The target is a thioredoxin-like fold domain-containing protein from an Acidobacteriota bacterium, or possibly one domain of it: MEAESYGNEEVAAFIQQQFIPTQAHIKEQGTVFHRFDVLWTPTVLILDPSGVERRRSEGYLPRDEFFAELHLGLGRAAFMRKQWSEAERFYDDVIEQFPQTTGAAEAVYWRGVCRYKRTNDHTTLPVVAAEFERQYQQTSWAKKASIWRRG

The starting binder is a nanobody: EVQVVESGGGLVQPGGSLRLSCAASGFTLSSDRILYAWYRQAPGNQHERVAIISSGGSTAYRDSVKGRFTISRDNAKNTGYLQMNSLKSEDTAVYYCATREVGPFGFPSPERYWGQGTQVTVSS

Predicted starting complex, target first:
Amino acid sequence: MEAESYGNEEVAAFIQQQFIPTQAHIKEQGTVFHRFDVLWTPTVLILDPSGVERRRSEGYLPRDEFFAELHLGLGRAAFMRKQWSEAERFYDDVIEQFPQTTGAAEAVYWRGVCRYKRTNDHTTLPVVAAEFERQYQQTSWAKKASIWRRG
Amino acid sequence: EVQVVESGGGLVQPGGSLRLSCAASGFTLSSDRILYAWYRQAPGNQHERVAIISSGGSTAYRDSVKGRFTISRDNAKNTGYLQMNSLKSEDTAVYYCATREVGPFGFPSPERYWGQGTQVTVSS
């Protein structure tokens, strides 16, 4: 059931479709905090259906940064299942919708790896390096991609 | 049904300007939930993304056009724009608008809608 002017309901429906949200208080659920080595609040953990941590974000994030982290978590989960096309879509969505976030450079990197894994075409990797020469130059992801430069 | 129509292309001398328009209609979501992107394709090349404006208004540009091109939008008119200044011969291409509806948490729909393209030719 879709709601037409659904602010909080849109959030609830989306969480139910993409994630099962769980939260823990540091004073009340210390065992959960120890299991995941959580030291800061808020901390957002994105787990796959088996309970394996796929992405972690510590501390407060502005809205767009938080949304980008959700996409990156979904991309990582798909990547670990070797669903290269699905992962690529999540990473491309970050680049398109959240280009000004800290996660956008990471998305460029992993989107490129997904393209390589999907096609087995190693020439896709120099394309990624060239992308970083044009944008996100001052990020650790640009440095990681630099090994793929031509000549 | 979703329709995307580009306009504003033409012949211009180096250093000139053009403004491309992307009129979009038929989306089920409100106009402020539409993402606009401009792509271009020169003969013999693969298409490349030139600029994007997210549903929230964030922009990104290909480095070769930064400072010369400006993407914008008018939600009241369901229209995206690409202002192209200081045009160079290498900007000659067919320019395509691509749009997507953006759902909750900023998740764009998997469907991308393309216009027919508008020719931009920069020649002395």

The site centres on a helical stretch of the target bearing Asp92, Asp93, Glu96 and Gln97, followed by a loop containing Pro99 and Gln100. The nanobody's CDR2 lies where helix meets loop. Its CDR3 meets the acidic residues and reaches a largely hydrophobic patch around target Phe14, His71, Leu74 and Phe90. Residues are numbered sequentially along each chain, without an antibody scheme. All structures and effects on binding here are a model's predictions, presumably reasonable but never measured.

The first candidate is P108T in CDR3, where binder Pro108 rests against target Asp93 and Gln97. It comes out ahead in the prediction and is kept. Thr108 hydrogen-bonds to Asp93 through both backbone and side chain, while binder Arg100 trades its salt bridge with Asp93 for one with target Asp92. Proline has neither a backbone NH nor a hydroxyl, so supplying these donors probably explains the gain.

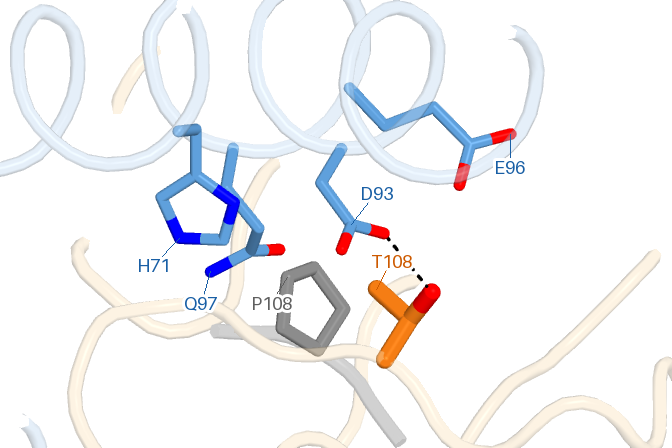
P108T beside target His71, Asp93, Glu96 and Gln97, with the old side chain gray, the new one orange and target residues blue. Throughout, dashed lines are the polar contacts of just the one model drawn; only those that persist from model to model count as bonds in the text.

I52T changes a CDR2 isoleucine that lies against target Glu96. Predicted affinity falls sharply, and Ile52 stays. The model cannot place the mutant reliably, so there are no new contacts to read. The smaller, more polar threonine may leave the packing here incomplete.

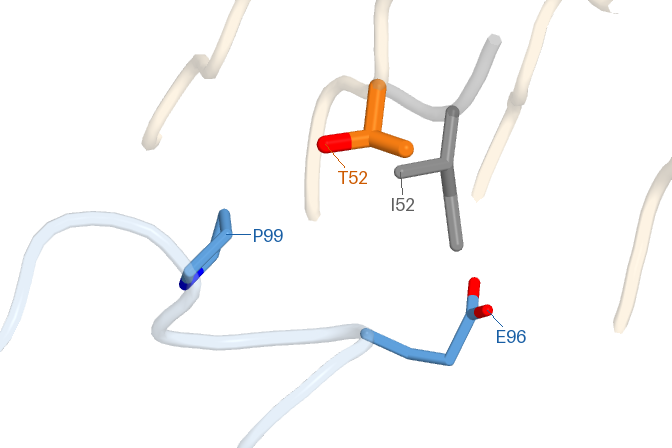
I52T with target Glu96 and Pro99.

In CDR3, V102S replaces a valine that touches target Gln97. This candidate ranks far worse than the best design so far and is dropped. Its binding arrangement is uncertain, but lost packing is a plausible cause: even a polar residue like glutamine has methylene groups for a valine to lean on.

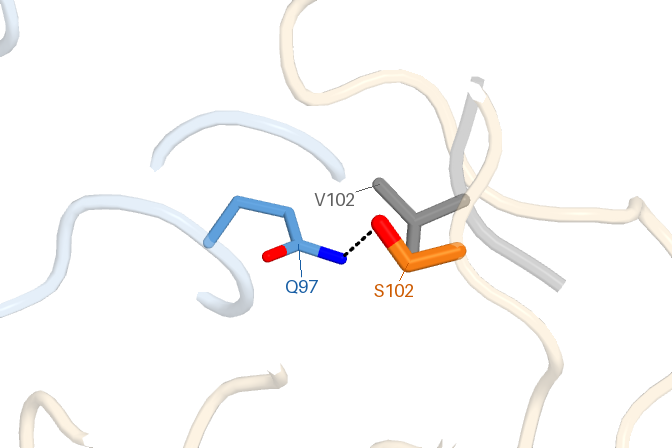
V102S with target Gln97.

F105V shrinks a CDR3 phenylalanine that contacts target Glu10, Val11 and Phe67 and makes a backbone hydrogen bond to His71. It comes out behind in the prediction, so Phe105 remains. Val105 touches target Gln17 instead. Elsewhere, binder Leu35 and the Ser55 backbone lose contact with target Gln97, and binder Asp63 with target Arg134, although binder Ile52 gains contact with target Pro99. Valine seems too short to stand in for the ring.

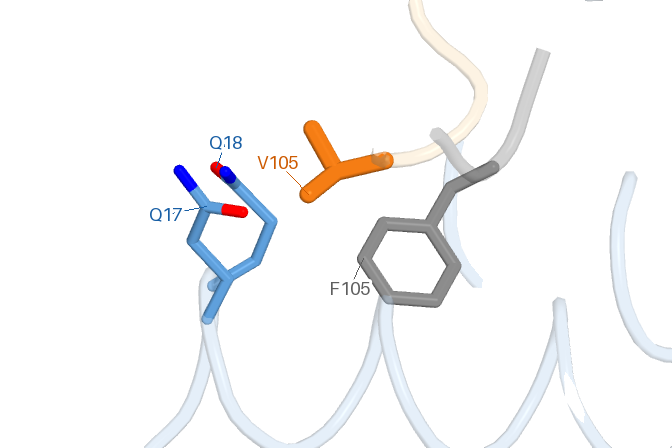
F105V with target Gln17 and Gln18, the old binder laid onto the new pose.

T59L alters a CDR2 threonine whose backbone hydrogen-bonds to target Gln100. Predicted affinity rises, and the mutation joins P108T in the best design so far. Leu59 makes the same backbone bond, and binder Arg100 loses its salt bridge to target Asp92. These contacts do not explain the improvement.

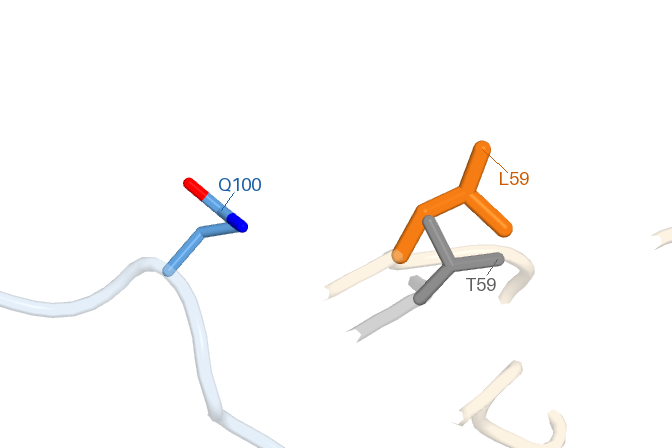
T59L with target Gln100.

R100Y replaces the CDR3 arginine, now salt-bridged to target Glu96, with an uncharged aromatic residue. The candidate ranks worse and is set aside. Tyr100 finds no consistent partner on the target, and the nanobody sits differently. The positive charge probably helps position it over the acidic helix.

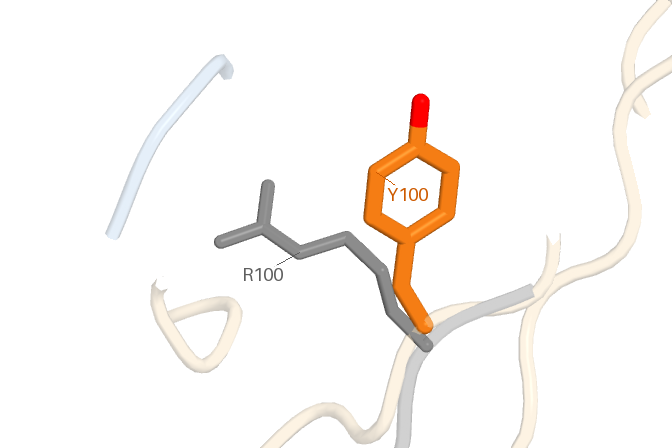
R100Y, the old binder laid onto the new pose, with no target residue near enough to draw.

S54T adds a methyl group to a CDR2 serine that sits against target Gln97. It comes out far behind in the prediction, and serine is retained. No dependable complex emerges, but there may simply be too little room here for a branched side chain.

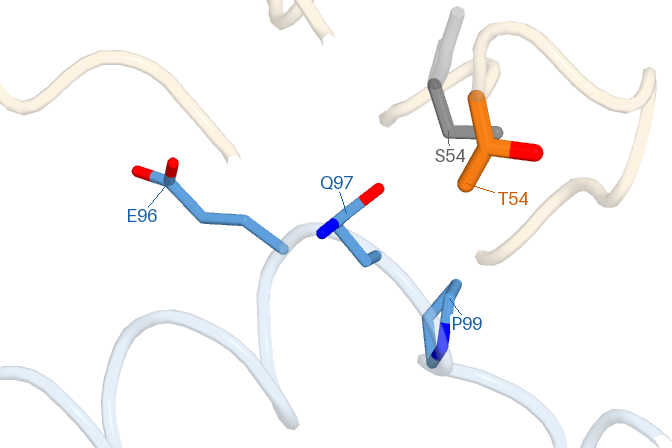
S54T with target Glu96, Gln97 and Pro99.

L59Q revisits the binder position whose backbone bonds to target Gln100. Predicted affinity is essentially unchanged, so Leu59 stays. Glutamine preserves the bond, as threonine and leucine did. Because a polar side chain does about as well as leucine, hydrophobicity alone is unlikely to explain the earlier gain. Losing threonine's branch next to the backbone might matter more.

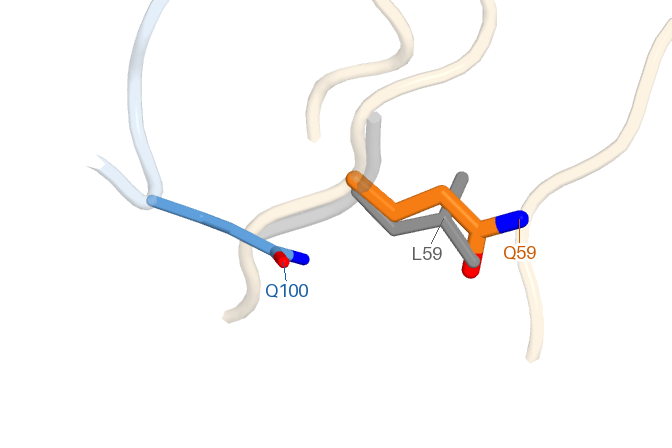
L59Q with target Gln100.

V102H puts a polar ring in place of the binder valine beside target Gln97. It ranks far worse and is discarded, with no trustworthy placement on the target. Since both the smaller serine and the larger histidine fare poorly, the position appears to favor a compact, nonpolar side chain.

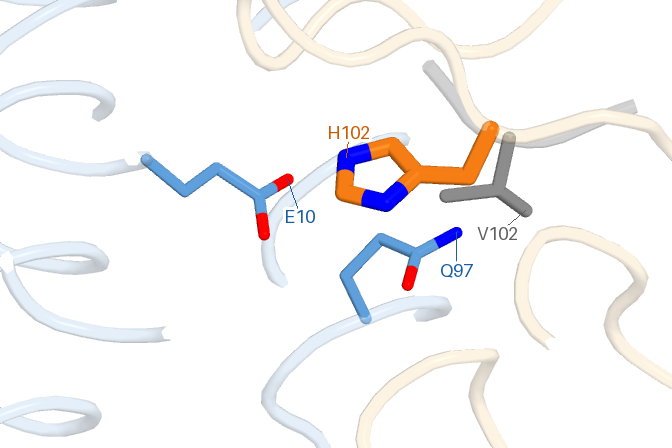
V102H with target Glu10 and Gln97.

E111S removes the charge from a CDR3 glutamate that has no persistent contact with the target. The candidate ranks better, and E111S is carried forward with P108T and T59L. Ser111 has no regular target partner either, but other contacts shift. Binder Arg62 gains a salt bridge to target Glu131, binder Asp63 gains a backbone hydrogen bond to target Gln135, and both stop resting against target Arg134. Binder Arg100 also regains target Asp92. The effect is presumably indirect, perhaps through loop shape or reduced repulsion from an acidic site.

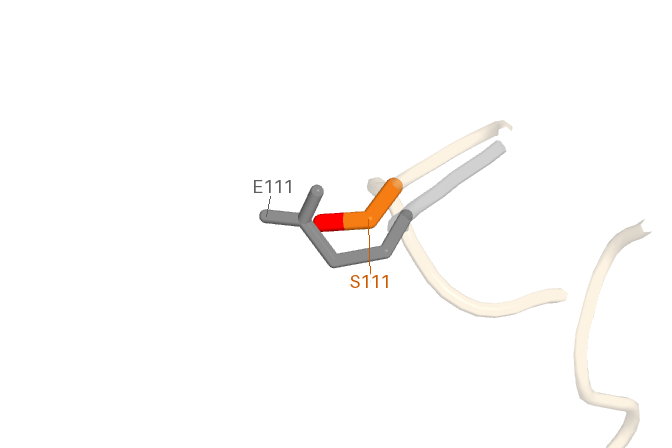
E111S, with no target residue near enough to draw.

S55R introduces a long, charged side chain at a CDR2 serine that hydrogen-bonds to target Gln97 through backbone and side chain. Predicted affinity falls steeply, leaving Ser55 in place. The modelled complex is too uncertain to interpret, though arginine probably cannot reproduce the close fit of the short hydroxyl.

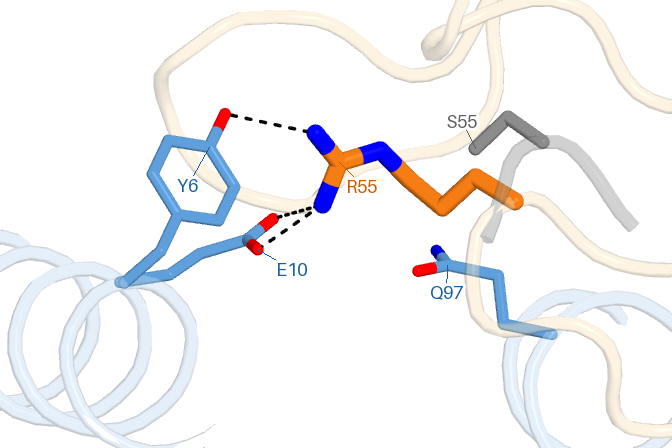
S55R with target Tyr6, Glu10 and Gln97.

V102S is tried again, now with T59L and E111S present and binder Val102 still against target Gln97. Once more it comes out far behind in the prediction and is dropped. The model settles on no clear arrangement, suggesting that the gains elsewhere cannot make up for losing this valine.

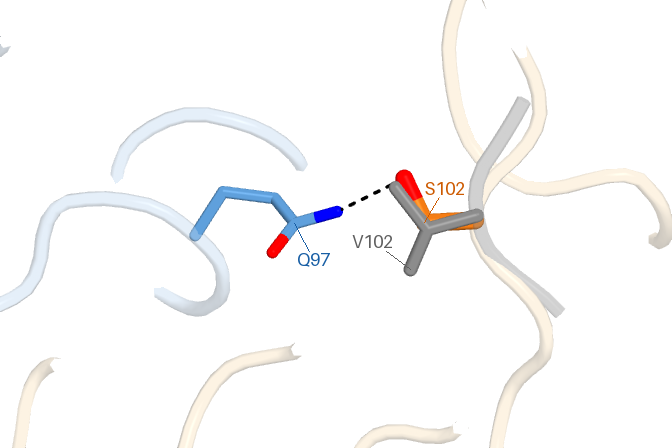
V102S in the updated binder, with target Gln97.

R100N substitutes a short, neutral amide for the binder arginine that now pairs with target Asp92 and Glu96. It ranks far worse, and Arg100 is kept. No reliable contacts can be read. Together with the milder setback from tyrosine, this points to a need for positive charge with enough reach to meet the carboxylates.

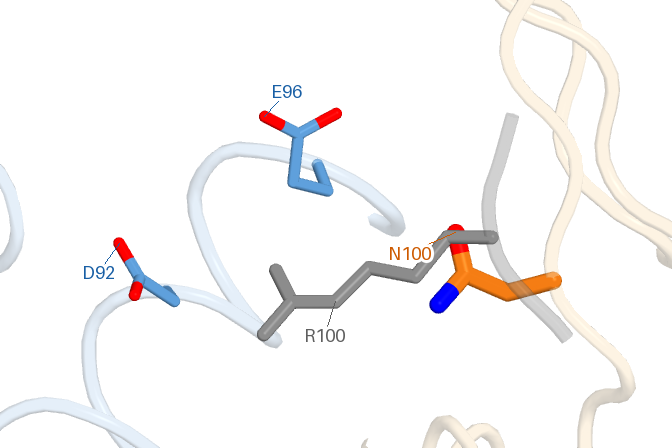
R100N with target Asp92 and Glu96.

T108Y enlarges the binder threonine that hydrogen-bonds to target Asp93. The fall in predicted affinity is large, so threonine stays. The mutant's position on the target is doubtful. Tyrosine also has a hydroxyl, but carries it at the end of a bulky ring, probably too far out to serve the same purpose.

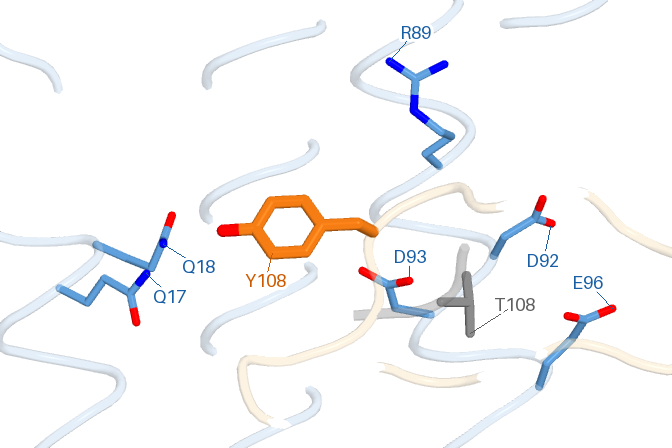
T108Y laid onto the earlier design's pose, with target Gln17, Gln18, Arg89, Asp92, Asp93 and Glu96.

G106A adds a methyl group to a CDR3 glycine that only grazes target His71, Asp93, Gln97 and Phe98. This candidate ranks far worse and is not kept. It yields no convincing complex. The methyl may crowd the target, or the loop between binder Phe105 and Phe107 may need backbone angles that only glycine adopts easily.

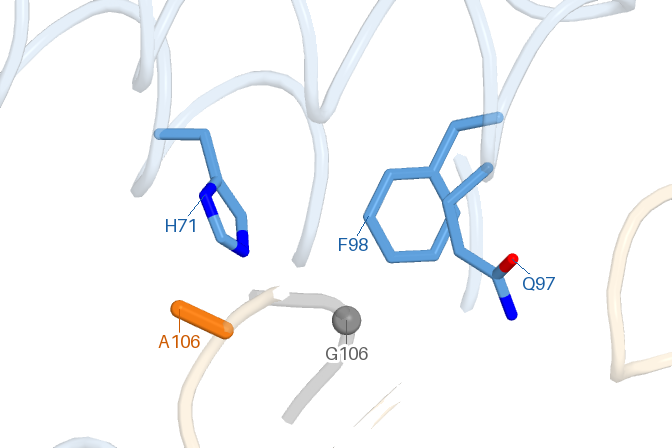
G106A laid onto the earlier design's pose, with target His71, Gln97 and Phe98.

The best design overall is T59L/P108T/E111S, which ranks far better than the start and has a moderately confident predicted interface: EVQVVESGGGLVQPGGSLRLSCAASGFTLSSDRILYAWYRQAPGNQHERVAIISSGGSLAYRDSVKGRFTISRDNAKNTGYLQMNSLKSEDTAVYYCATREVGPFGFTSPSRYWGQGTQVTVSS

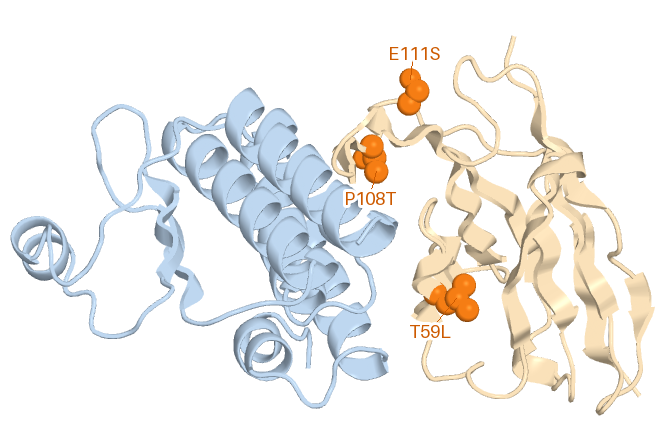
The whole final complex, with the target pale blue, the binder pale orange and the side chains changed by T59L/P108T/E111S as orange spheres.

Against this target, the predictions favor a binder that complements the acidic helix and fits closely around Gln97. Binder Arg100 supplies a long, positive side chain for target Asp92 and Glu96, as does the untested Arg112, while Thr108 offers a small hydrogen-bond donor to target Asp93. Near target Glu96 and Gln97, the preferred binder residues are nonpolar Ile52 and Val102 and small Ser54 and Ser55. Binder Phe105 and the untested Phe107 cover the hydrophobic patch with aromatic rings, and glycine is favored between them.

At binder position 59, which makes its contact through the backbone, leucine and glutamine do about equally well, and at 111 serine is preferred to glutamate. The predictions argue against adding bulk at binder positions 54, 55, 106 or 108, putting polar residues at 52 or 102, shrinking the side chain at 105, or removing the charge at 100.